Side-chain replacements in a minibinder against methylated-DNA--protein-cysteine methyltransferase

The target is methylated-DNA--protein-cysteine methyltransferase from Sutterellaceae.

Target sequence: MTAGVVVTETFASPCGDILLGSNDAGLVIADWTHGHHYGDVMKRLGRYLKNPEFTPGHHPVNERAAEELAEYFDGKRKVFDLPLIYYGTEFQKKVWQVLEAVPYATTTTYRELAMRLRMPQSARAVGAAVGLNPFAVIVPCHRVLGTDGSLTGYDGGFAAKKFLLAHEMPDLFPLETELPL

Starting binder sequence: SIEEEFDKILDEIFGDKELGKDEKYFLGIDAVLKELKGVELTEEEWESLSDIIALLAALAKVSEDTDSEEFKKIKEKVKSKYAKLIEKIKGR

All structures and effects on binding described here are computed predictions, and none has been measured.

The first candidate carries L33Y, and its predicted outcome is a large loss of binding. Leu33, in the binder's second helix, rests against target Met119. Tyrosine keeps that contact, while binder Asp30 gains one with target Phe91 and binder Asp22 moves away from target Asp40. These shifts do not explain the loss, although a rigid ring with a polar tip may fit here less well than leucine.

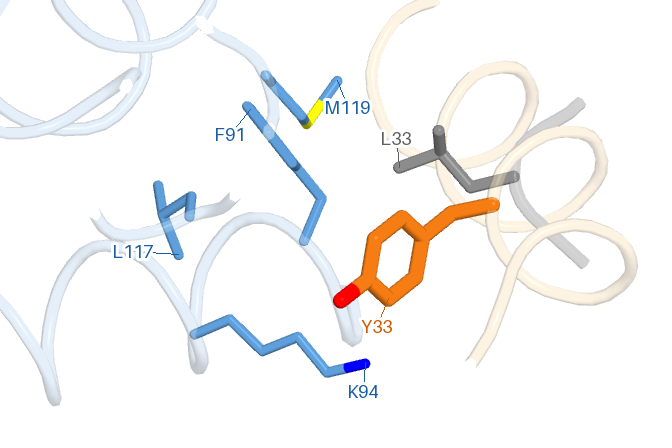
L33Y with target Phe91, Lys94, Leu117 and Met119; in the close-ups the old side chain is gray, the new one orange and the target's residues blue. Each close-up shows one of several predicted models, with close polar atoms joined by dashes; only those that persist from model to model count as bonds in the text.

The pair I29L+W46A seems, in the prediction, to hurt binding severely. Leucine at position 29 meets target Phe91 as isoleucine does. In the binder's third helix, Trp46 covers the target loop at Arg118, Met119 and Pro120, whereas alanine only grazes Gln121, and binder Ser50 loses its hydrogen bond to the Gln121 backbone. Removal of the broad indole ring is the likelier cause, but the two replacements are not tested separately.

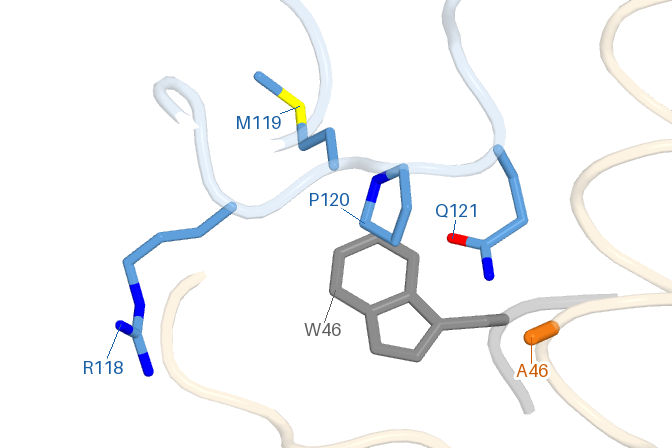
W46A with target Arg118, Met119, Pro120 and Gln121.

The F26D variant, set against the parent sequence, is predicted to be a much weaker binder. Phe26, in the second helix, sits among target Thr89, Phe91, Gln92, Ala128, Ala129 and Leu132. With aspartate, the binder cannot be placed reliably on the target. A small charged group would leave this largely nonpolar pocket underfilled and be costly to bury.

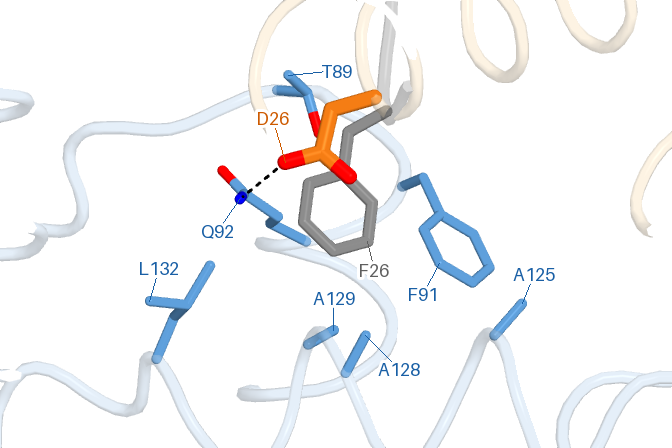
F26D with target Thr89, Phe91, Gln92, Ala125, Ala128, Ala129 and Leu132.

With D22N+E23D, the binder is expected to grip the target better. Both positions lie near the start of the second helix. Asp22 places its negative charge close to target Asp40, whereas asparagine forms a hydrogen bond with that residue and keeps the contact with Leu132. Glu23 has a salt bridge to target Arg47, while the shorter aspartate only brushes Arg44 and Arg47 in this model. Exchanging repulsion for a hydrogen bond plausibly explains the gain, though neither replacement is isolated. This candidate becomes the parent sequence.

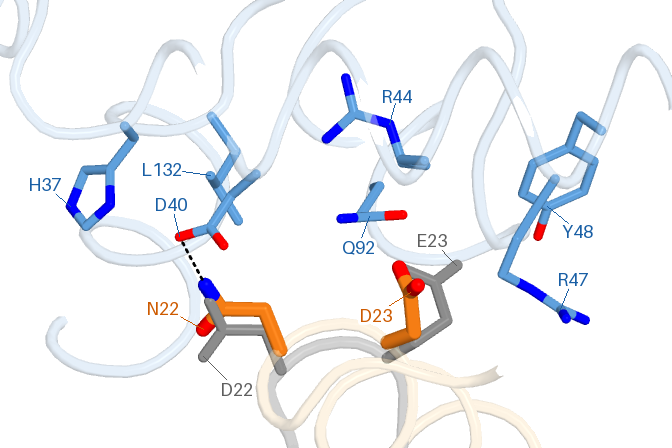
D22N+E23D with nearby target residues, including Asp40, Arg44, Arg47 and Leu132.

The computed outcome of D23E+E47D is a loss of binding. Glutamate at position 23 recovers the salt bridge to target Arg47 and adds a hydrogen bond to Tyr48. In the third helix, binder Glu47 has only a glancing contact with target Gln121, and aspartate turns this into a hydrogen bond. The contacts look more favorable and so do not account for the result. Neither replacement is kept.

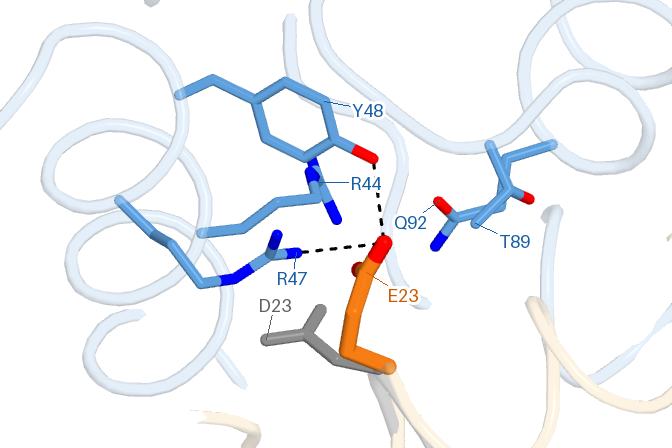
D23E with nearby target residues, including Arg44, Arg47 and Tyr48.

E47I seems not to matter for predicted binding. Isoleucine lies more fully against target Gln121 than glutamate does, but nonpolar surface set beside this polar loop residue apparently earns little. The parent sequence keeps Glu47.

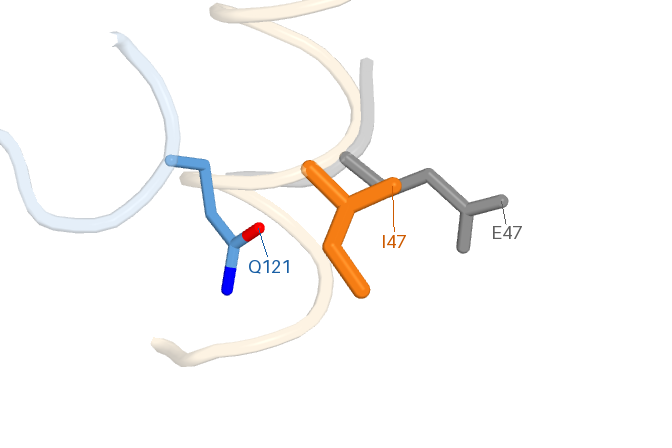
E47I with target Gln121.

The F26D+Y82F variant is modelled as a far weaker binder than the parent sequence. No dependable complex emerges to replace the one in which Phe26 fills the pocket by target Phe91. Tyr82, in the binder's fourth helix, has no consistent contact with the target. Since F26D alone has a similar effect, it is probably sufficient to explain the loss.

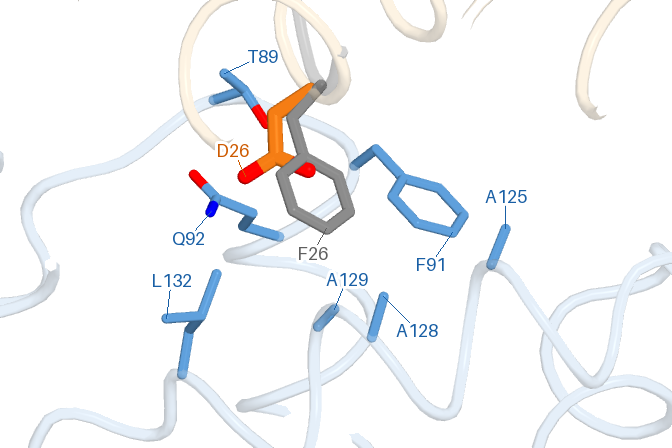
F26D, laid onto the earlier design's pose, with the target pocket that includes Phe91, Ala128, Ala129 and Leu132.

With G20A+D23E, the binder is predicted to grip the target about as well as before. In the loop preceding the second helix, alanine's methyl group firms up the marginal contact of Gly20 with target Lys43. Glu23 again forms a salt bridge with target Arg47. Either these additions are worth little or their effects cancel, and the parent sequence is unchanged.

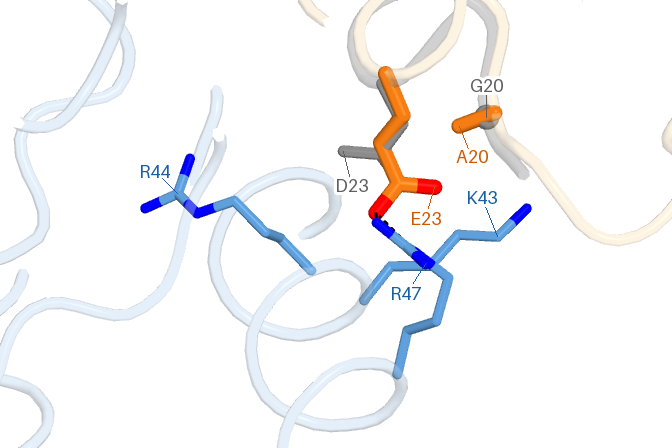
G20A+D23E with target Lys43, Arg44 and Arg47.

The predicted outcome of F26K is a large loss of binding. Lysine gives no trustworthy placement of the binder, so the contacts of Phe26 have no modelled counterpart. Both positive and negative side chains fare badly here, which suggests that the pocket calls for nonpolar bulk.

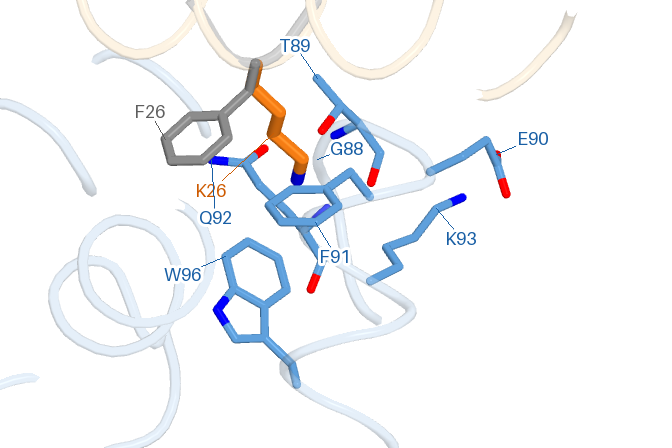
F26K, laid onto the earlier design's pose, with nearby target residues including Thr89, Phe91, Gln92 and Trp96.

L33K appears to hurt computed binding severely. Leucine's contact with target Met119 gives way to a complex too uncertain to interpret. Lysine has a hydrocarbon stem, but its terminal charge is probably ill suited to the surface around target Met119 and Phe91.

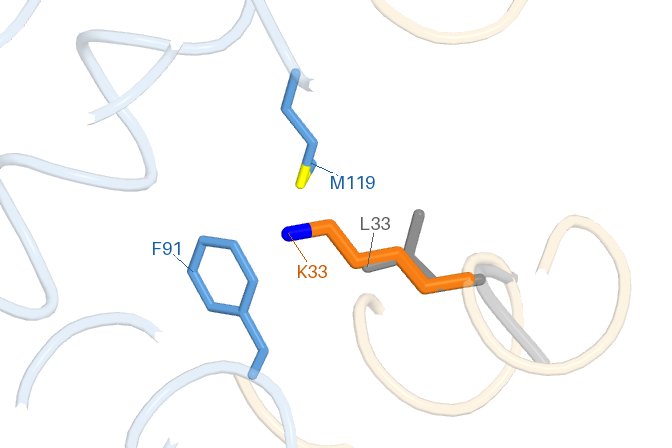
L33K, laid onto the earlier design's pose, with target Phe91 and Met119.

The I53M variant, set against the parent sequence, is predicted to be a stronger binder. Position 53 lies in the third helix, where isoleucine and methionine both make only light contact with target Met119, Ser122 and Ala125. The gain belongs to this single replacement, yet the contacts do not reveal its cause. A flexible, unbranched side chain may settle more easily at the edge of the interface, or may suit the helix better. Met53 joins Asn22 and Asp23 in the new parent sequence.

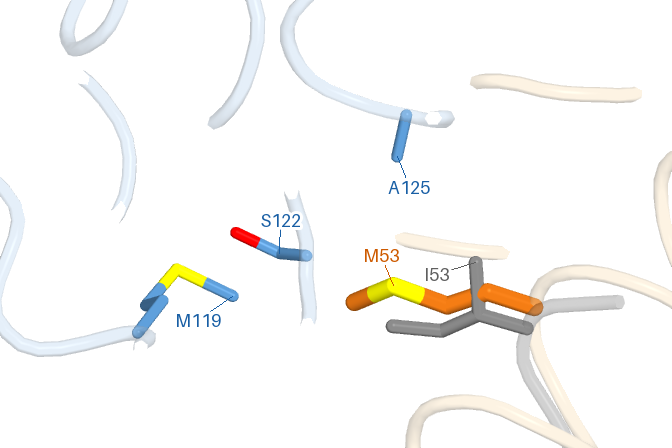
I53M with target Met119, Ser122 and Ala125.

With E47W, the expected grip on the target is about the same. Tryptophan leans on target Gln121, which glutamate scarcely reaches. As with isoleucine, the fuller contact brings no apparent benefit, and Glu47 stays.

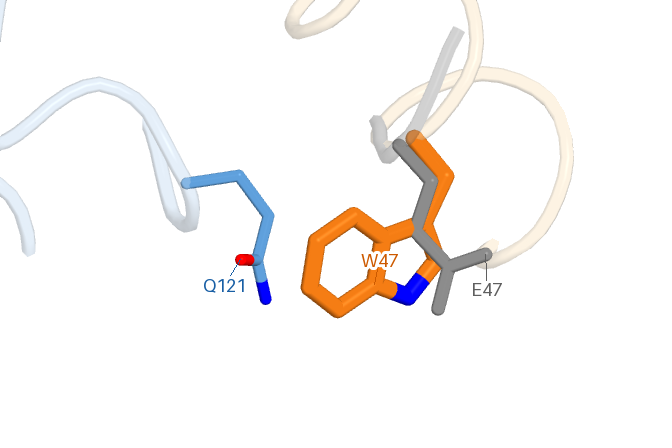
E47W with target Gln121.

The modelled outcome of F26M+E35K is a large loss of binding. Methionine retains contact with target Phe91, Gln92, Ala128 and Ala129 but gives up Thr89 and Leu132. Binder Tyr25 and Ile29 gain contacts with target Ala128 and Ala125, respectively, while binder Asp30 loses its contact with Glu90 and its hydrogen bond to the Phe91 backbone. Position 35, in the second helix, has no lasting target contact with either side chain. This points to incomplete filling of the pocket, although F26M is not isolated.

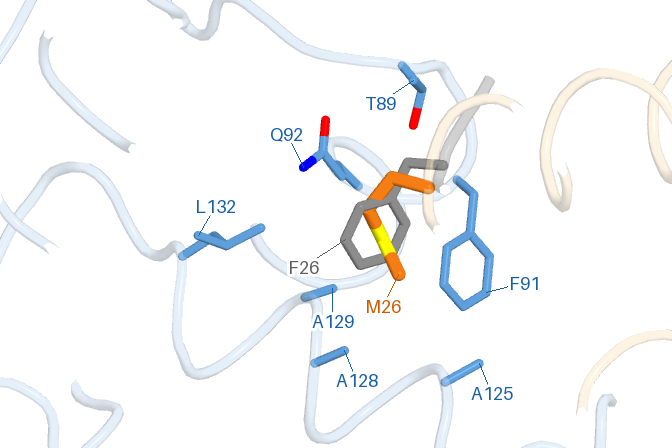
F26M with the target pocket, including Thr89, Phe91, Gln92, Ala128, Ala129 and Leu132.

E18D+F26M seems, by prediction, to hurt binding greatly. Binder loop position 18 only skims target Lys43 with either acid. Met26 reaches target Ala125 but again misses Thr89 and Leu132. Binder Asp23, which forms a salt bridge with target Arg47 in the model of the current parent sequence, switches to Arg44. Binder Ser50 trades its hydrogen bond with the Gln121 backbone for another to the same residue, and Tyr25 gains contact with target Ala128. Similar losses with different partner replacements suggest that methionine, though nonpolar, cannot match the breadth of the phenyl ring.

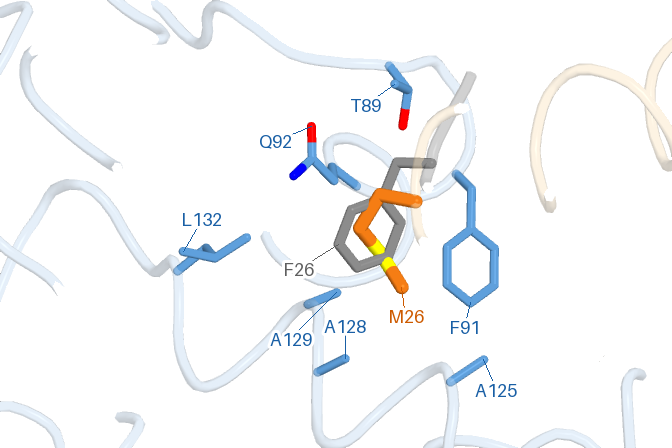
F26M with nearby target residues, including Thr89, Phe91, Ala125 and Leu132.

The D23E+M53I variant is computed to be a weaker binder than the parent sequence. The salt bridge from Asp23 to target Arg47 gives way to faint contacts between glutamate and Lys43, Arg44 and Arg47. Isoleucine at position 53 keeps the same light contacts as methionine. Undoing the favorable I53M replacement could explain the loss by itself. The role of position 23 is less clear, since each acid forms the salt bridge in some models and not in others.

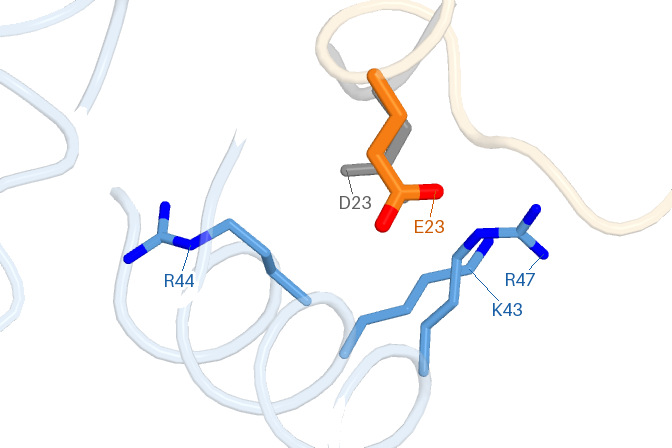
D23E with target Lys43, Arg44 and Arg47.

With L33A, the binder is predicted to grip the target far worse. In the current parent sequence, Leu33 lies against both target Phe91 and Met119, and alanine is too short to hold either. A new contact between binder Met53 and target Ser122 does not compensate. Taken with the tyrosine and lysine results, this suggests a need for a nonpolar side chain of about leucine's size.

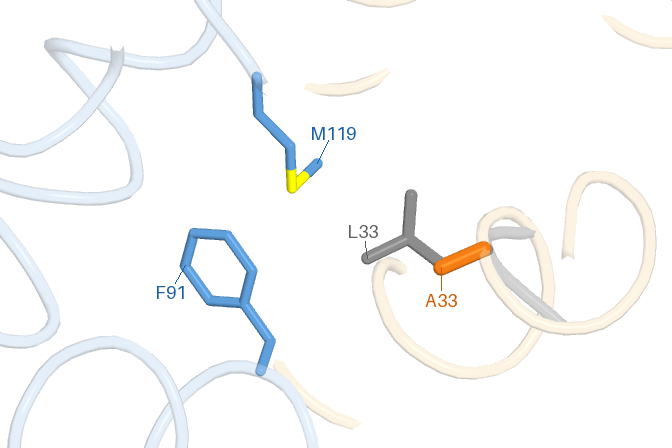
L33A with target Phe91 and Met119.

The best design overall carries D22N+E23D+I53M. It is predicted to bind far better than the starting design, and its interface is modelled with confidence.

Final binder sequence: SIEEEFDKILDEIFGDKELGKNDKYFLGIDAVLKELKGVELTEEEWESLSDIMALLAALAKVSEDTDSEEFKKIKEKVKSKYAKLIEKIKGR

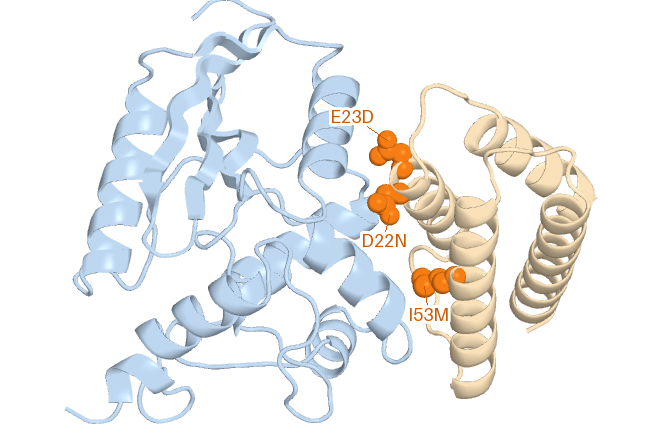
The whole final complex, with the target in pale blue, the binder in pale orange and the side chains that differ from the start as orange spheres.

The predictions favor a binder that meets this target with closely fitted nonpolar side chains. Phe26 fills the pocket bounded by target Thr89, Phe91, Gln92, Ala128, Ala129 and Leu132, and Leu33 spans target Phe91 and Met119. Trp46 covers the target loop from Arg118 to Gln121, although the evidence for its importance comes from a paired replacement. Methionine is preferred to isoleucine at binder position 53.

Around this core, the favored design has a neutral hydrogen-bond donor, Asn22, facing target Asp40, and an acid, Asp23, near target Arg47. Binder Asp30 forms hydrogen bonds with the target backbone at Glu90 and Phe91, and binder Ser50 does so at Gln121, though neither is tested by replacement. The predictions argue against charge or methionine at position 26, against alanine, lysine or tyrosine at position 33, and probably against shrinking Trp46 or setting an acid opposite target Asp40. Added bulk at binder position 47 brings no predicted gain.